Interviewer: A methionine sits in a loop of this site on a DUF1433 domain-containing protein from Bacillaceae, along with strand residues and charged loops. The binder is an antibody Fv.

The target sequence is: MNQQTYDDETIQKAMETAESYLKNNYKDIQSVEFDDKDFTSPMGGFLVTGKINGTAKFSVSMDNNFRVGSLGRGHGFPEEKDECKDKTCDY

The starting binder is: VH: EVQLVQSGAEVKKPGASVKVSCKASGYTFTDYDMHWVRQAPGQGLEWIGYIFPWFGLPTYRRKFQGRVTMTADTSTSTVYMELSSLRSEDTAVYYCARVLPGSYFGNYFGYWGQGTLVTVSS VL: DVQVTQSPSSLSASVGDRVTITCRSSQSLLRSNGKNGLSWYLHKPGKAPQLLIYEASTRASGVPDRFSGSGSGTDFTLTISSLQPEDFATYYCQQFVDVKLTFGQGTKVEIK

Computed backbone of the complex, before any changes:
Amino acid sequence: MNQQTYDDETIQKAMETAESYLKNNYKDIQSVEFDDKDFTSPMGGFLVTGKINGTAKFSVSMDNNFRVGSLGRGHGFPEEKDECKDKTCDY
Amino acid sequence: EVQLVQSGAEVKKPGASVKVSCKASGYTFTDYDMHWVRQAPGQGLEWIGYIFPWFGLPTYRRKFQGRVTMTADTSTSTVYMELSSLRSEDTAVYYCARVLPGSYFGNYFGYWGQGTLVTVSS
Amino acid sequence: DVQVTQSPSSLSASVGDRVTITCRSSQSLLRSNGKNGLSWYLHKPGKAPQLLIYEASTRASGVPDRFSGSGSGTDFTLTISSLQPEDFATYYCQQFVDVKLTFGQGTKVEIK
């Protein structure tokens, strides 16, 4: 199976997509810090990891079209915005 | 061959906790989320949440937040779902489930554990 | 949560009947790749759910061709062209657009 190396622009777009998803769907996202690692997913696409607000860990997976597939939320993660509880808000 | 084998049936008193296991085989355990779904008698299927074993980070449905804990043990390829402060309404068959191959970003559950009956009664 | 609503909640049918079940989502399930994040399951008491249809219209491996799915966006249909004795069960649609995942309330198909 070929390991894919994405260029910096593509990795940056994955990071921006993850940040946009978090900020548009969750309350009180004051800061997003990305881990210093390669965000390429071994299964294709991206697995972006980091912390929000200096404390709560996150993982956001997405496909090559930058569509979010899954979210992992660590302890202390903020609640969803009220308007996003019954739908996924645009990102 | 993907197999998900769950622990046996449990009978619990209200207020107790239950921990159900799901042992995975036939694939790379850390590559896929493991989901949990339950069905109470006379009710429909209800999604509880998932855990990604690679990072051990879960997502829980809001209804269960605060009562459910999911953990993963990569050394045994086993996911655990613990539900605390049990009520009679938690009586249900609990399933672990994984998506089809090649649909990592689609949550189409092609593989299911055999189910674990948890009965909460006085 | 994104809601999906099935219709009808139950129905009675005979072997050989054509059965249709609908699923409506509160939000479009059409993804940017042109696929819909909707699947259909069959569930019998004492057994694990069985995936029938994914991506709205794709039959899962081993599922008989009497089962078909259609629809896009917010409105979806499962059709059983000629009901068989083993098809008496409860059917669920399930949505997934991004992170959010919900099941419909189910449609029980009973013998008439």
């Amino acid at each position: 199976m070929n390991q894919q190396t994405y260029d910096d622009e593509t990795i940056q777009k994955a990071m921006e997509t993850a940040e946009s998803y978090l900020k548009n769907n969750y309350k009180d996202i004051q800061s997003v810090e990305f881990d210093d690692k390669d965000f390429t997913s071994p299964m294709g696409g991206f697995l972006v990891t980091g912390k929000i607000n200096g404390t709560a860990k996150f993982s956001v997976s997405m496909d090559n079209n930058f569509r979010v597939g899954s979210l992992g939320r660590g302890h202390g993660f903020p609640e969803e915005k009220d308007e996003c509880k019954d739908k996924t808000c645009d990102y | 061959e993907v197999q998900l084998v769950q622990s046996g049936a449990e009978v619990k008193k209200p207020g107790a906790s239950v921990k159900v296991s799901c042992k995975a085989s036939g694939y790379t355990f850390t590559d896929y989320d493991m989901h949990w779904v339950r069905q109470a008698p006379g009710q429909g299927l209800e999604w509880i949440g998932y855990i990604f074993p690679w990072f051990g980070l879960p997502t829980y449905r809001r209804k269960f937040q605060g009562r459910v804990t999911m953990t993963a043990d990569t050394s045994t390829s086993t996911v655990y779902m613990e539900l605390s402060s049990l009520r009679s309404e938690d009586t249900a068959v609990y399933y672990c489930a994984r998506v089809l191959p090649g649909s990592y970003f689609g949550n189409y559950f092609g593989y299911w554990g055999q189910g674990t009956l948890v009965t909460v009664s006085s | 949560d994104v809601q999906v609503t099935q219709s009808p909640s139950s129905l009675s049918a005979s072997v050989g009947d054509r059965v249709t079940i609908t699923c409506r989502s509160s939000q479009s399930l059409l993804r940017s790749n042109g696929k819909n994040g909707l699947s259909w399951y069959l569930h019998k008491p004492g057994k694990a759910p069985q995936l029938l249809i994914y991506e709205a219209s794709t039959r899962a491996s081993g599922v008989p061709d009497r089962f078909s799915g259609s629809g896009s966006g917010t409105d979806f249909t499962l059709t059983i062209s000629s009901l068989q004795p083993e098809d008496f069960a409860t059917y669920y649609c399930q949505q997934f657009v991004d992170v959010k995942l919900t099941f419909g309330q189910g449609t029980k198909v009973e013998i008439k």

How should I read the variants?

Designer: Structures and effects alike come from computation, not experiment. Each variant is compared with the template, the best design so far, and numbering is sequential along each chain.

Interviewer: What's light-chain N to D at position 33 likely to do to binding?

Designer: Likely nothing, so the template stays. In CDR-L1, N33 only grazes target N65. The aspartate sits near the like charge of target D63, apparently at little cost.

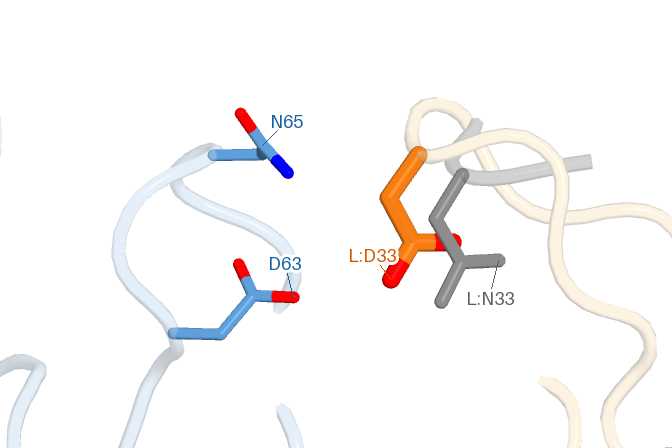
Light-chain N to D at position 33 is shown with the old side chain gray, the new one orange, and target D63 and N65 blue. Throughout, dashed lines are the polar contacts of just the one model drawn; only those that persist from model to model count as bonds in the text.

Interviewer: Should a variant with heavy-chain D to T at position 33 and light-chain V to T at position 97 bind worse than the template?

Designer: No, it's predicted to bind about the same, and isn't kept. Heavy-chain D33 brushes target S70, and light-chain V97 brushes target R67. Neither threonine holds a contact, but there seems little to lose.

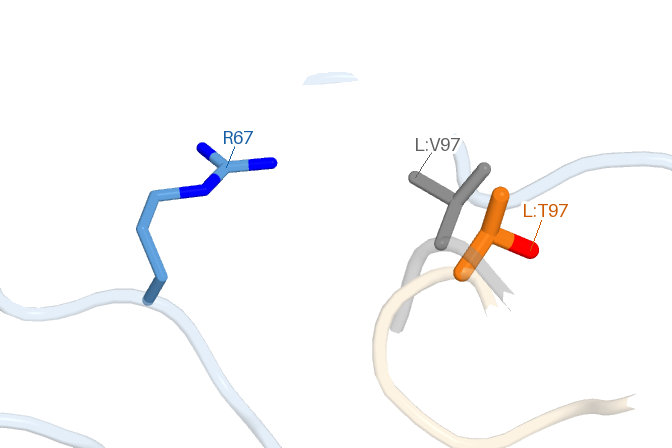
Light-chain V to T at position 97 appears with target R67.

Interviewer: If you tried heavy-chain D to V at position 31, Y to K at position 50 and L to W at position 57, what would you anticipate?

Designer: A large decline in predicted binding. In the template, heavy-chain D31 rests on target M43. In CDR-H2, Y50 hydrogen-bonds to the backbone of target L71, and L57 lies against target K57, F58, S59 and G72. The variant can't be placed reliably, so I can only infer that new charge or bulk disturbs the fit against these strands.

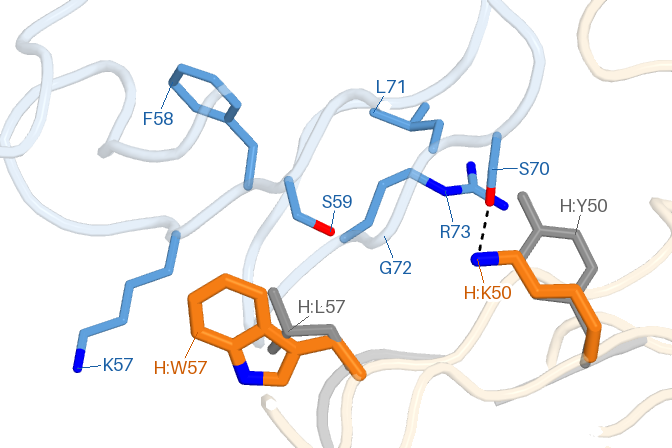
Heavy-chain L to W at position 57 and Y to K at position 50 appear with target K57 to S59 and S70 to R73.

Interviewer: Should I expect heavy-chain D to L at position 31 with Y to T at position 32 to boost binding?

Designer: No, expect no change. In CDR-H1, the leucine reaches target P42 as well as M43, while position 32 skims that methionine either way. The added nonpolar contact brings no evident benefit, and the template stays.

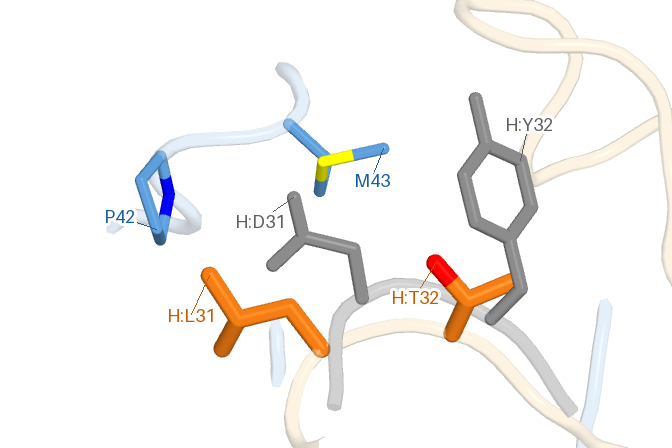
Heavy-chain D to L at position 31 and Y to T at position 32 appear with target P42 and M43.

Interviewer: What are heavy-chain F to L at position 52 and F to P at position 105, plus light-chain V to Y at position 99, likely to do to binding?

Designer: Likely diminish it. Heavy-chain F52 contacts target L47, heavy-chain F105 covers target S61 to D63, and light-chain V99 sits against target S70 and L71. Lost aromatic surface or a crowding tyrosine could be responsible, but there's no dependable model of the variant.

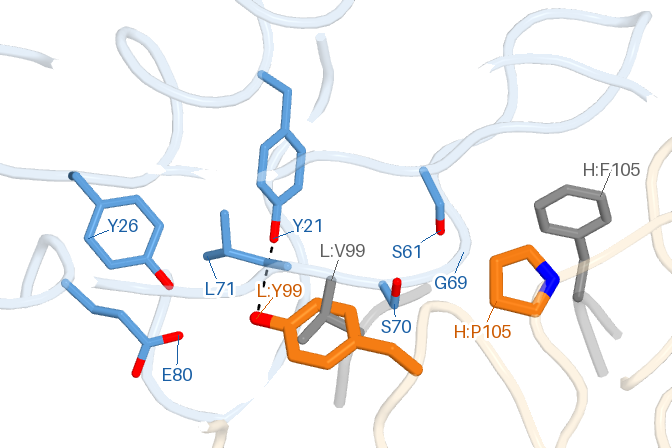
Light-chain V to Y at position 99 and heavy-chain F to P at position 105 appear with target residues including S61, S70 and L71.

Interviewer: We're deciding what to keep, so should heavy-chain P to E at position 58 and F to K at position 105, with light-chain K to L at position 100, bind worse?

Designer: Yes, far worse in the prediction. Light-chain K100 forms a salt bridge with target E80, which leucine cannot do. Heavy-chain P58 shares a backbone hydrogen bond with target R73, and the ring of heavy-chain F105 goes too. The new arrangement is uncertain, and no single mutation can be blamed.

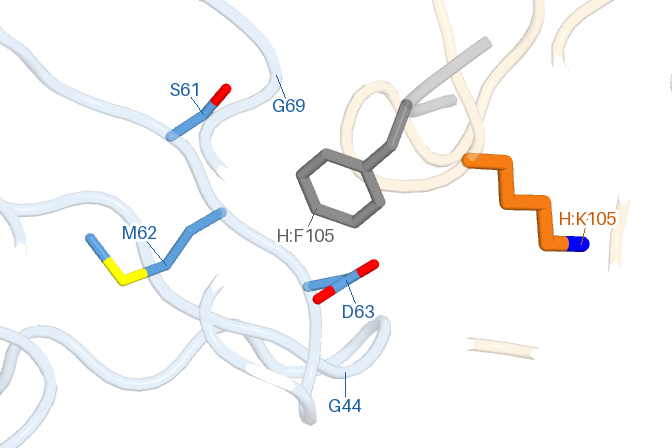
Heavy-chain F to K at position 105 appears with target G44, S61, M62, D63 and G69.

Interviewer: What would you anticipate from heavy-chain P to A at position 58, with light-chain V to L at position 99 and K to R at position 100?

Designer: A steep predicted decline, with no trustworthy structure. Leucine stays nonpolar and arginine stays positive, so perhaps shape matters where CDR-L3 meets target L71 and E80. Alternatively, alanine may loosen the backbone that pairs with target R73.

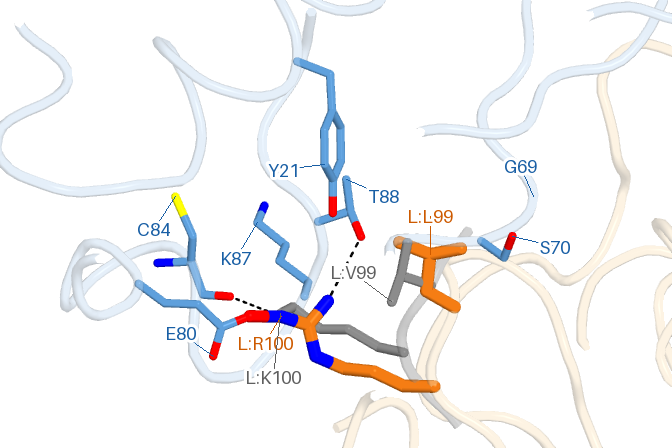
Light-chain V to L at position 99 and K to R at position 100 appear with target residues including Y21, S70 and E80.

Interviewer: Should I expect heavy-chain W to R at position 54 and G to P at position 102 to boost binding?

Designer: Yes, a large boost is likely, and this becomes the template. Neither old residue holds a contact. Now P102 in CDR-H3 presses against target M43, while R54 in CDR-H2 grazes target L47. Heavy-chain F55 and Y104 gain contacts, though F105 loses some. Proline may also stiffen its loop, but the two mutations aren't separated.

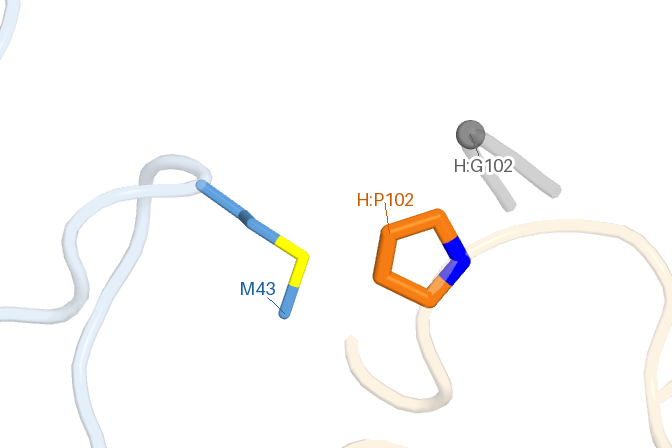
Heavy-chain G to P at position 102 appears with target M43, with the old binder laid onto the new pose.

Interviewer: What's light-chain K to A at position 100 likely to do to binding?

Designer: Likely diminish it greatly. Alanine loses the salt bridge to target E80, and light-chain D98 loses its bridge to target R67. Heavy-chain R62 picks up target E80 but apparently can't replace the lysine.

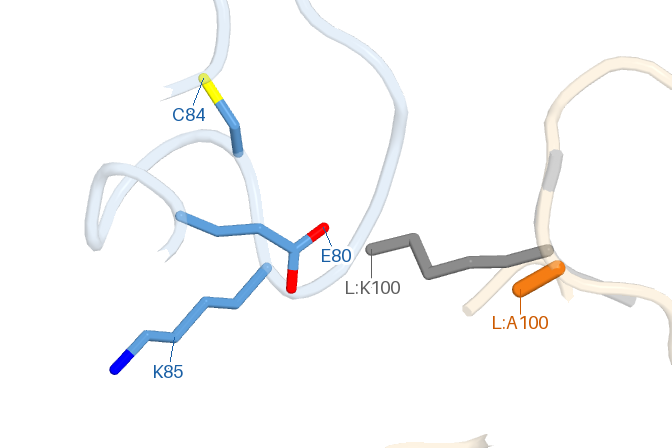
Light-chain K to A at position 100 appears with target E80, C84 and K85.

Interviewer: Should light-chain V to F at position 97, D to Q at position 98 and V to L at position 99 bind worse than the template?

Designer: Yes, it's predicted to be far worse. In the template, V97 brushes target R67 and V68, D98 pairs with target R67, and V99 nestles against target Y21, S70 and L71. Larger side chains may overcrowd this part of CDR-L3, though no reliable structure confirms that.

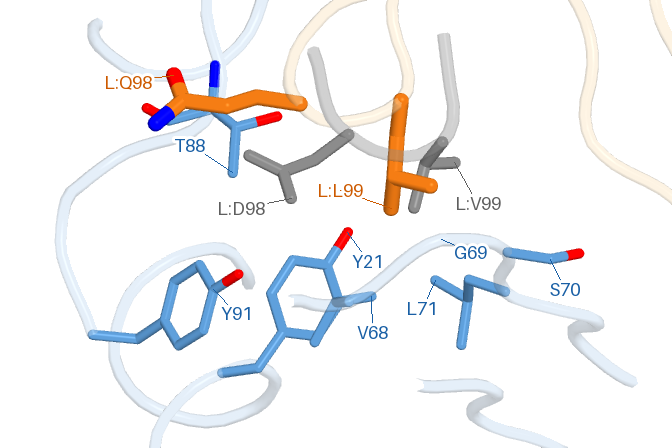
Light-chain V to L at position 99 and D to Q at position 98 appear with target residues including Y21, L71, T88 and Y91.

Interviewer: If you tried light-chain D to Q at position 98 alone, what would you anticipate?

Designer: An improvement in predicted binding, and it's carried forward. Glutamine gives up the salt bridge to target R67 and the hydrogen bond to target Y91, but stays against target T88. That threonine gains a hydrogen bond from light-chain Q27 and packing from light-chain V97, which may outweigh the losses. The previous decline therefore probably involves the neighboring mutations.

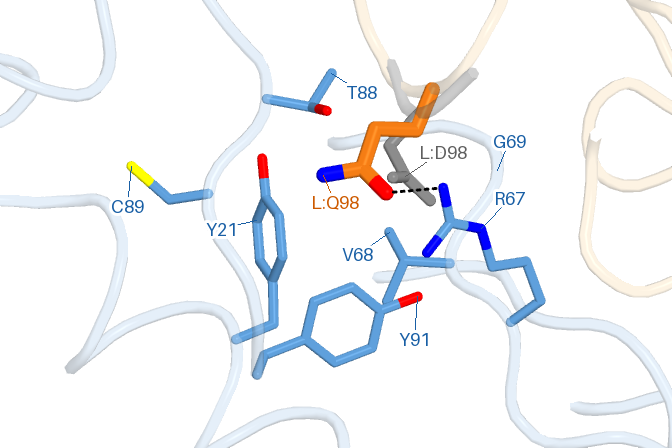
Light-chain D to Q at position 98 appears with target residues including R67, T88 and Y91.

Interviewer: Should I expect a boost from heavy-chain F to I at position 52 and P to S at position 58, with light-chain Q to D at position 98?

Designer: No, expect no change, so the template stays. Isoleucine trades a slight touch on target L47 for others on S59 and S70 to G72, and serine keeps the backbone bond to target R73. Aspartate regains target R67, while light-chain Q27 and V97 lose contacts with target T88. Gains and losses may cancel.

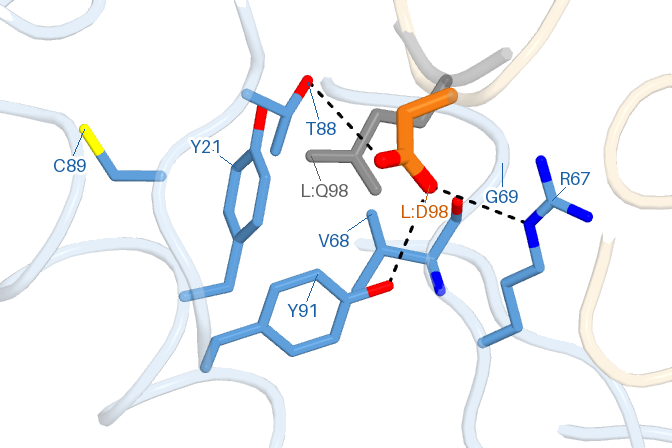
Light-chain Q to D at position 98 appears with target residues including R67, T88 and Y91.

Interviewer: What's heavy-chain P to S at position 58 likely to do to binding by itself?

Designer: Likely diminish it sharply. The backbone bond to target R73 survives, so the local contacts don't explain it. Farther away, light-chain Q27 and V97 lose contacts with target T88, which might reflect a shift of the whole binder.

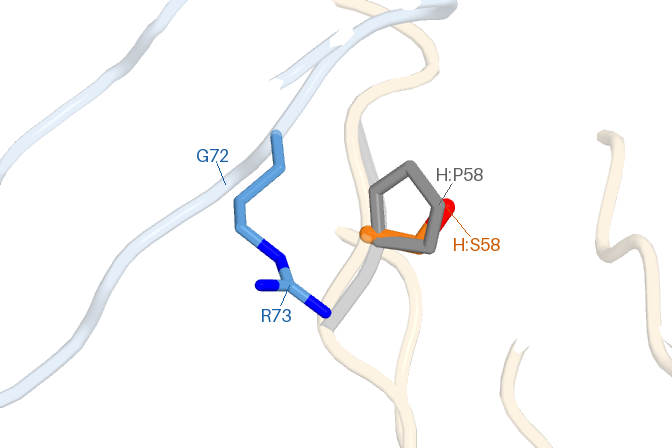
Heavy-chain P to S at position 58 appears with target G72 and R73.

Interviewer: Should light-chain F to Y at position 96 bind worse than the template?

Designer: Yes, much worse by prediction. The phenylalanine lies on target G69, whereas tyrosine has no lasting contact, and heavy-chain P58 loses its bond to target R73. A ring can approach glycine closely, so there may be no room for an added hydroxyl.

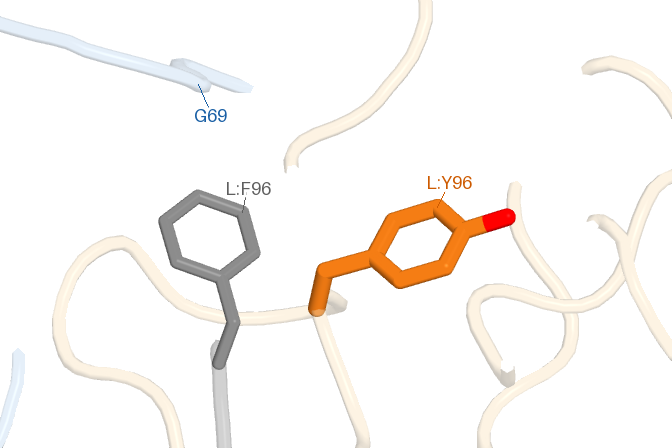
Light-chain F to Y at position 96 appears with target G69.

Interviewer: What would you anticipate from heavy-chain F to I at position 52 and P to S at position 58, with light-chain N to D at position 33?

Designer: A predicted improvement, and all three enter the template. Isoleucine again skims target S59 and S70 to G72, serine keeps its backbone bond, and heavy-chain L57 gains contact with target R73. Light-chain position 33 has no stable contact before or after. Since serine alone fares badly, it may suit CDR-H2 only alongside the smaller residue at 52, although that pair is never isolated.

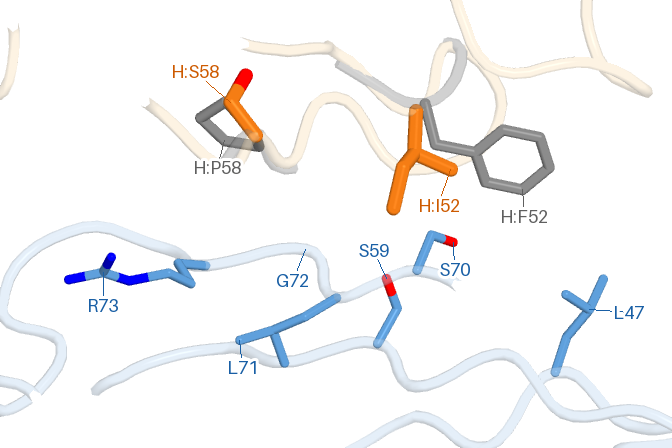
Heavy-chain P to S at position 58 and F to I at position 52 appear with target L47, S59 and S70 to R73.

Interviewer: Should I expect light-chain D to L at position 33 to boost binding?

Designer: No, expect no change, and the aspartate stays. It holds no contact, and leucine only brushes target N65. Asparagine, aspartate and leucine all seem tolerated at this edge.

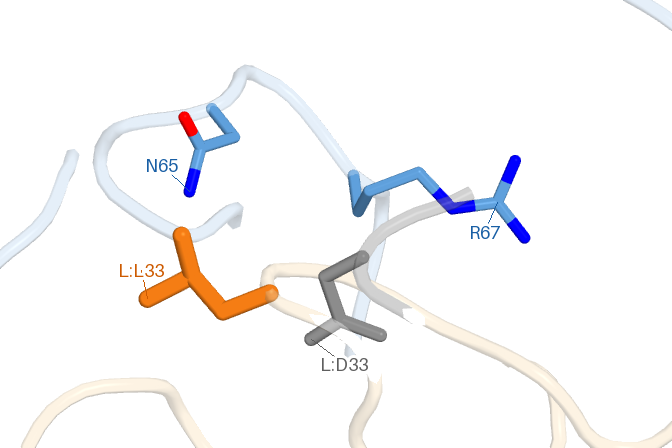
Light-chain D to L at position 33 appears with target N65 and R67.

Interviewer: Which design comes out best overall?

Designer: The one carrying heavy-chain I52, R54, S58 and P102 with light-chain D33 and Q98. It's predicted to bind far better than the start.

Its sequence is: VH: EVQLVQSGAEVKKPGASVKVSCKASGYTFTDYDMHWVRQAPGQGLEWIGYIIPRFGLSTYRRKFQGRVTMTADTSTSTVYMELSSLRSEDTAVYYCARVLPPSYFGNYFGYWGQGTLVTVSS VL: DVQVTQSPSSLSASVGDRVTITCRSSQSLLRSDGKNGLSWYLHKPGKAPQLLIYEASTRASGVPDRFSGSGSGTDFTLTISSLQPEDFATYYCQQFVQVKLTFGQGTKVEIK

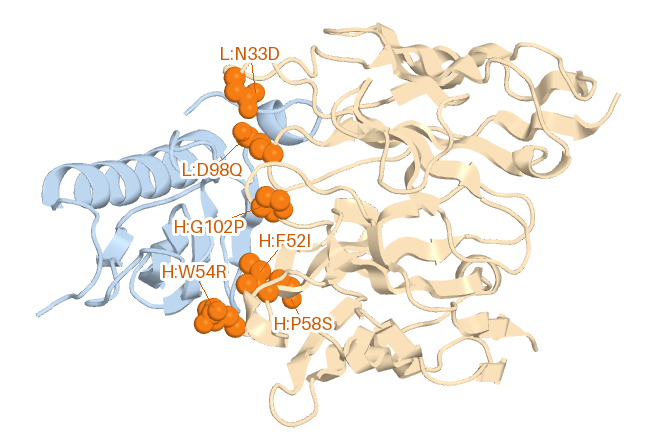
The whole final complex shows the target in pale blue and the binder in pale orange, with side chains that differ from the start as orange spheres.

Interviewer: So what does this target want from a binder?

Designer: The predictions favor a close fit along the target strand from G69 to R73. On the heavy chain, Y50, T59 and the backbone at 58 hydrogen-bond to that strand's backbone, while F55 and L57 supply nonpolar packing. Heavy-chain I52 with S58, and R54 with P102, are supported only in combination. Heavy-chain D31, Y32 and Y104 gather around target M43.

On the light chain, they favor phenylalanine at 96 against target G69, neutral glutamine at 98 joining Q27 and V97 around target T88, and lysine at 100 for target E80. Compact valine seems preferred at 99, against target Y21 and L71, though its replacements always come with other mutations.

They argue against a hydroxyl on the ring at light-chain 96, added bulk at 97 and 99, removing the lysine at 100, and serine at heavy-chain 58 on its own.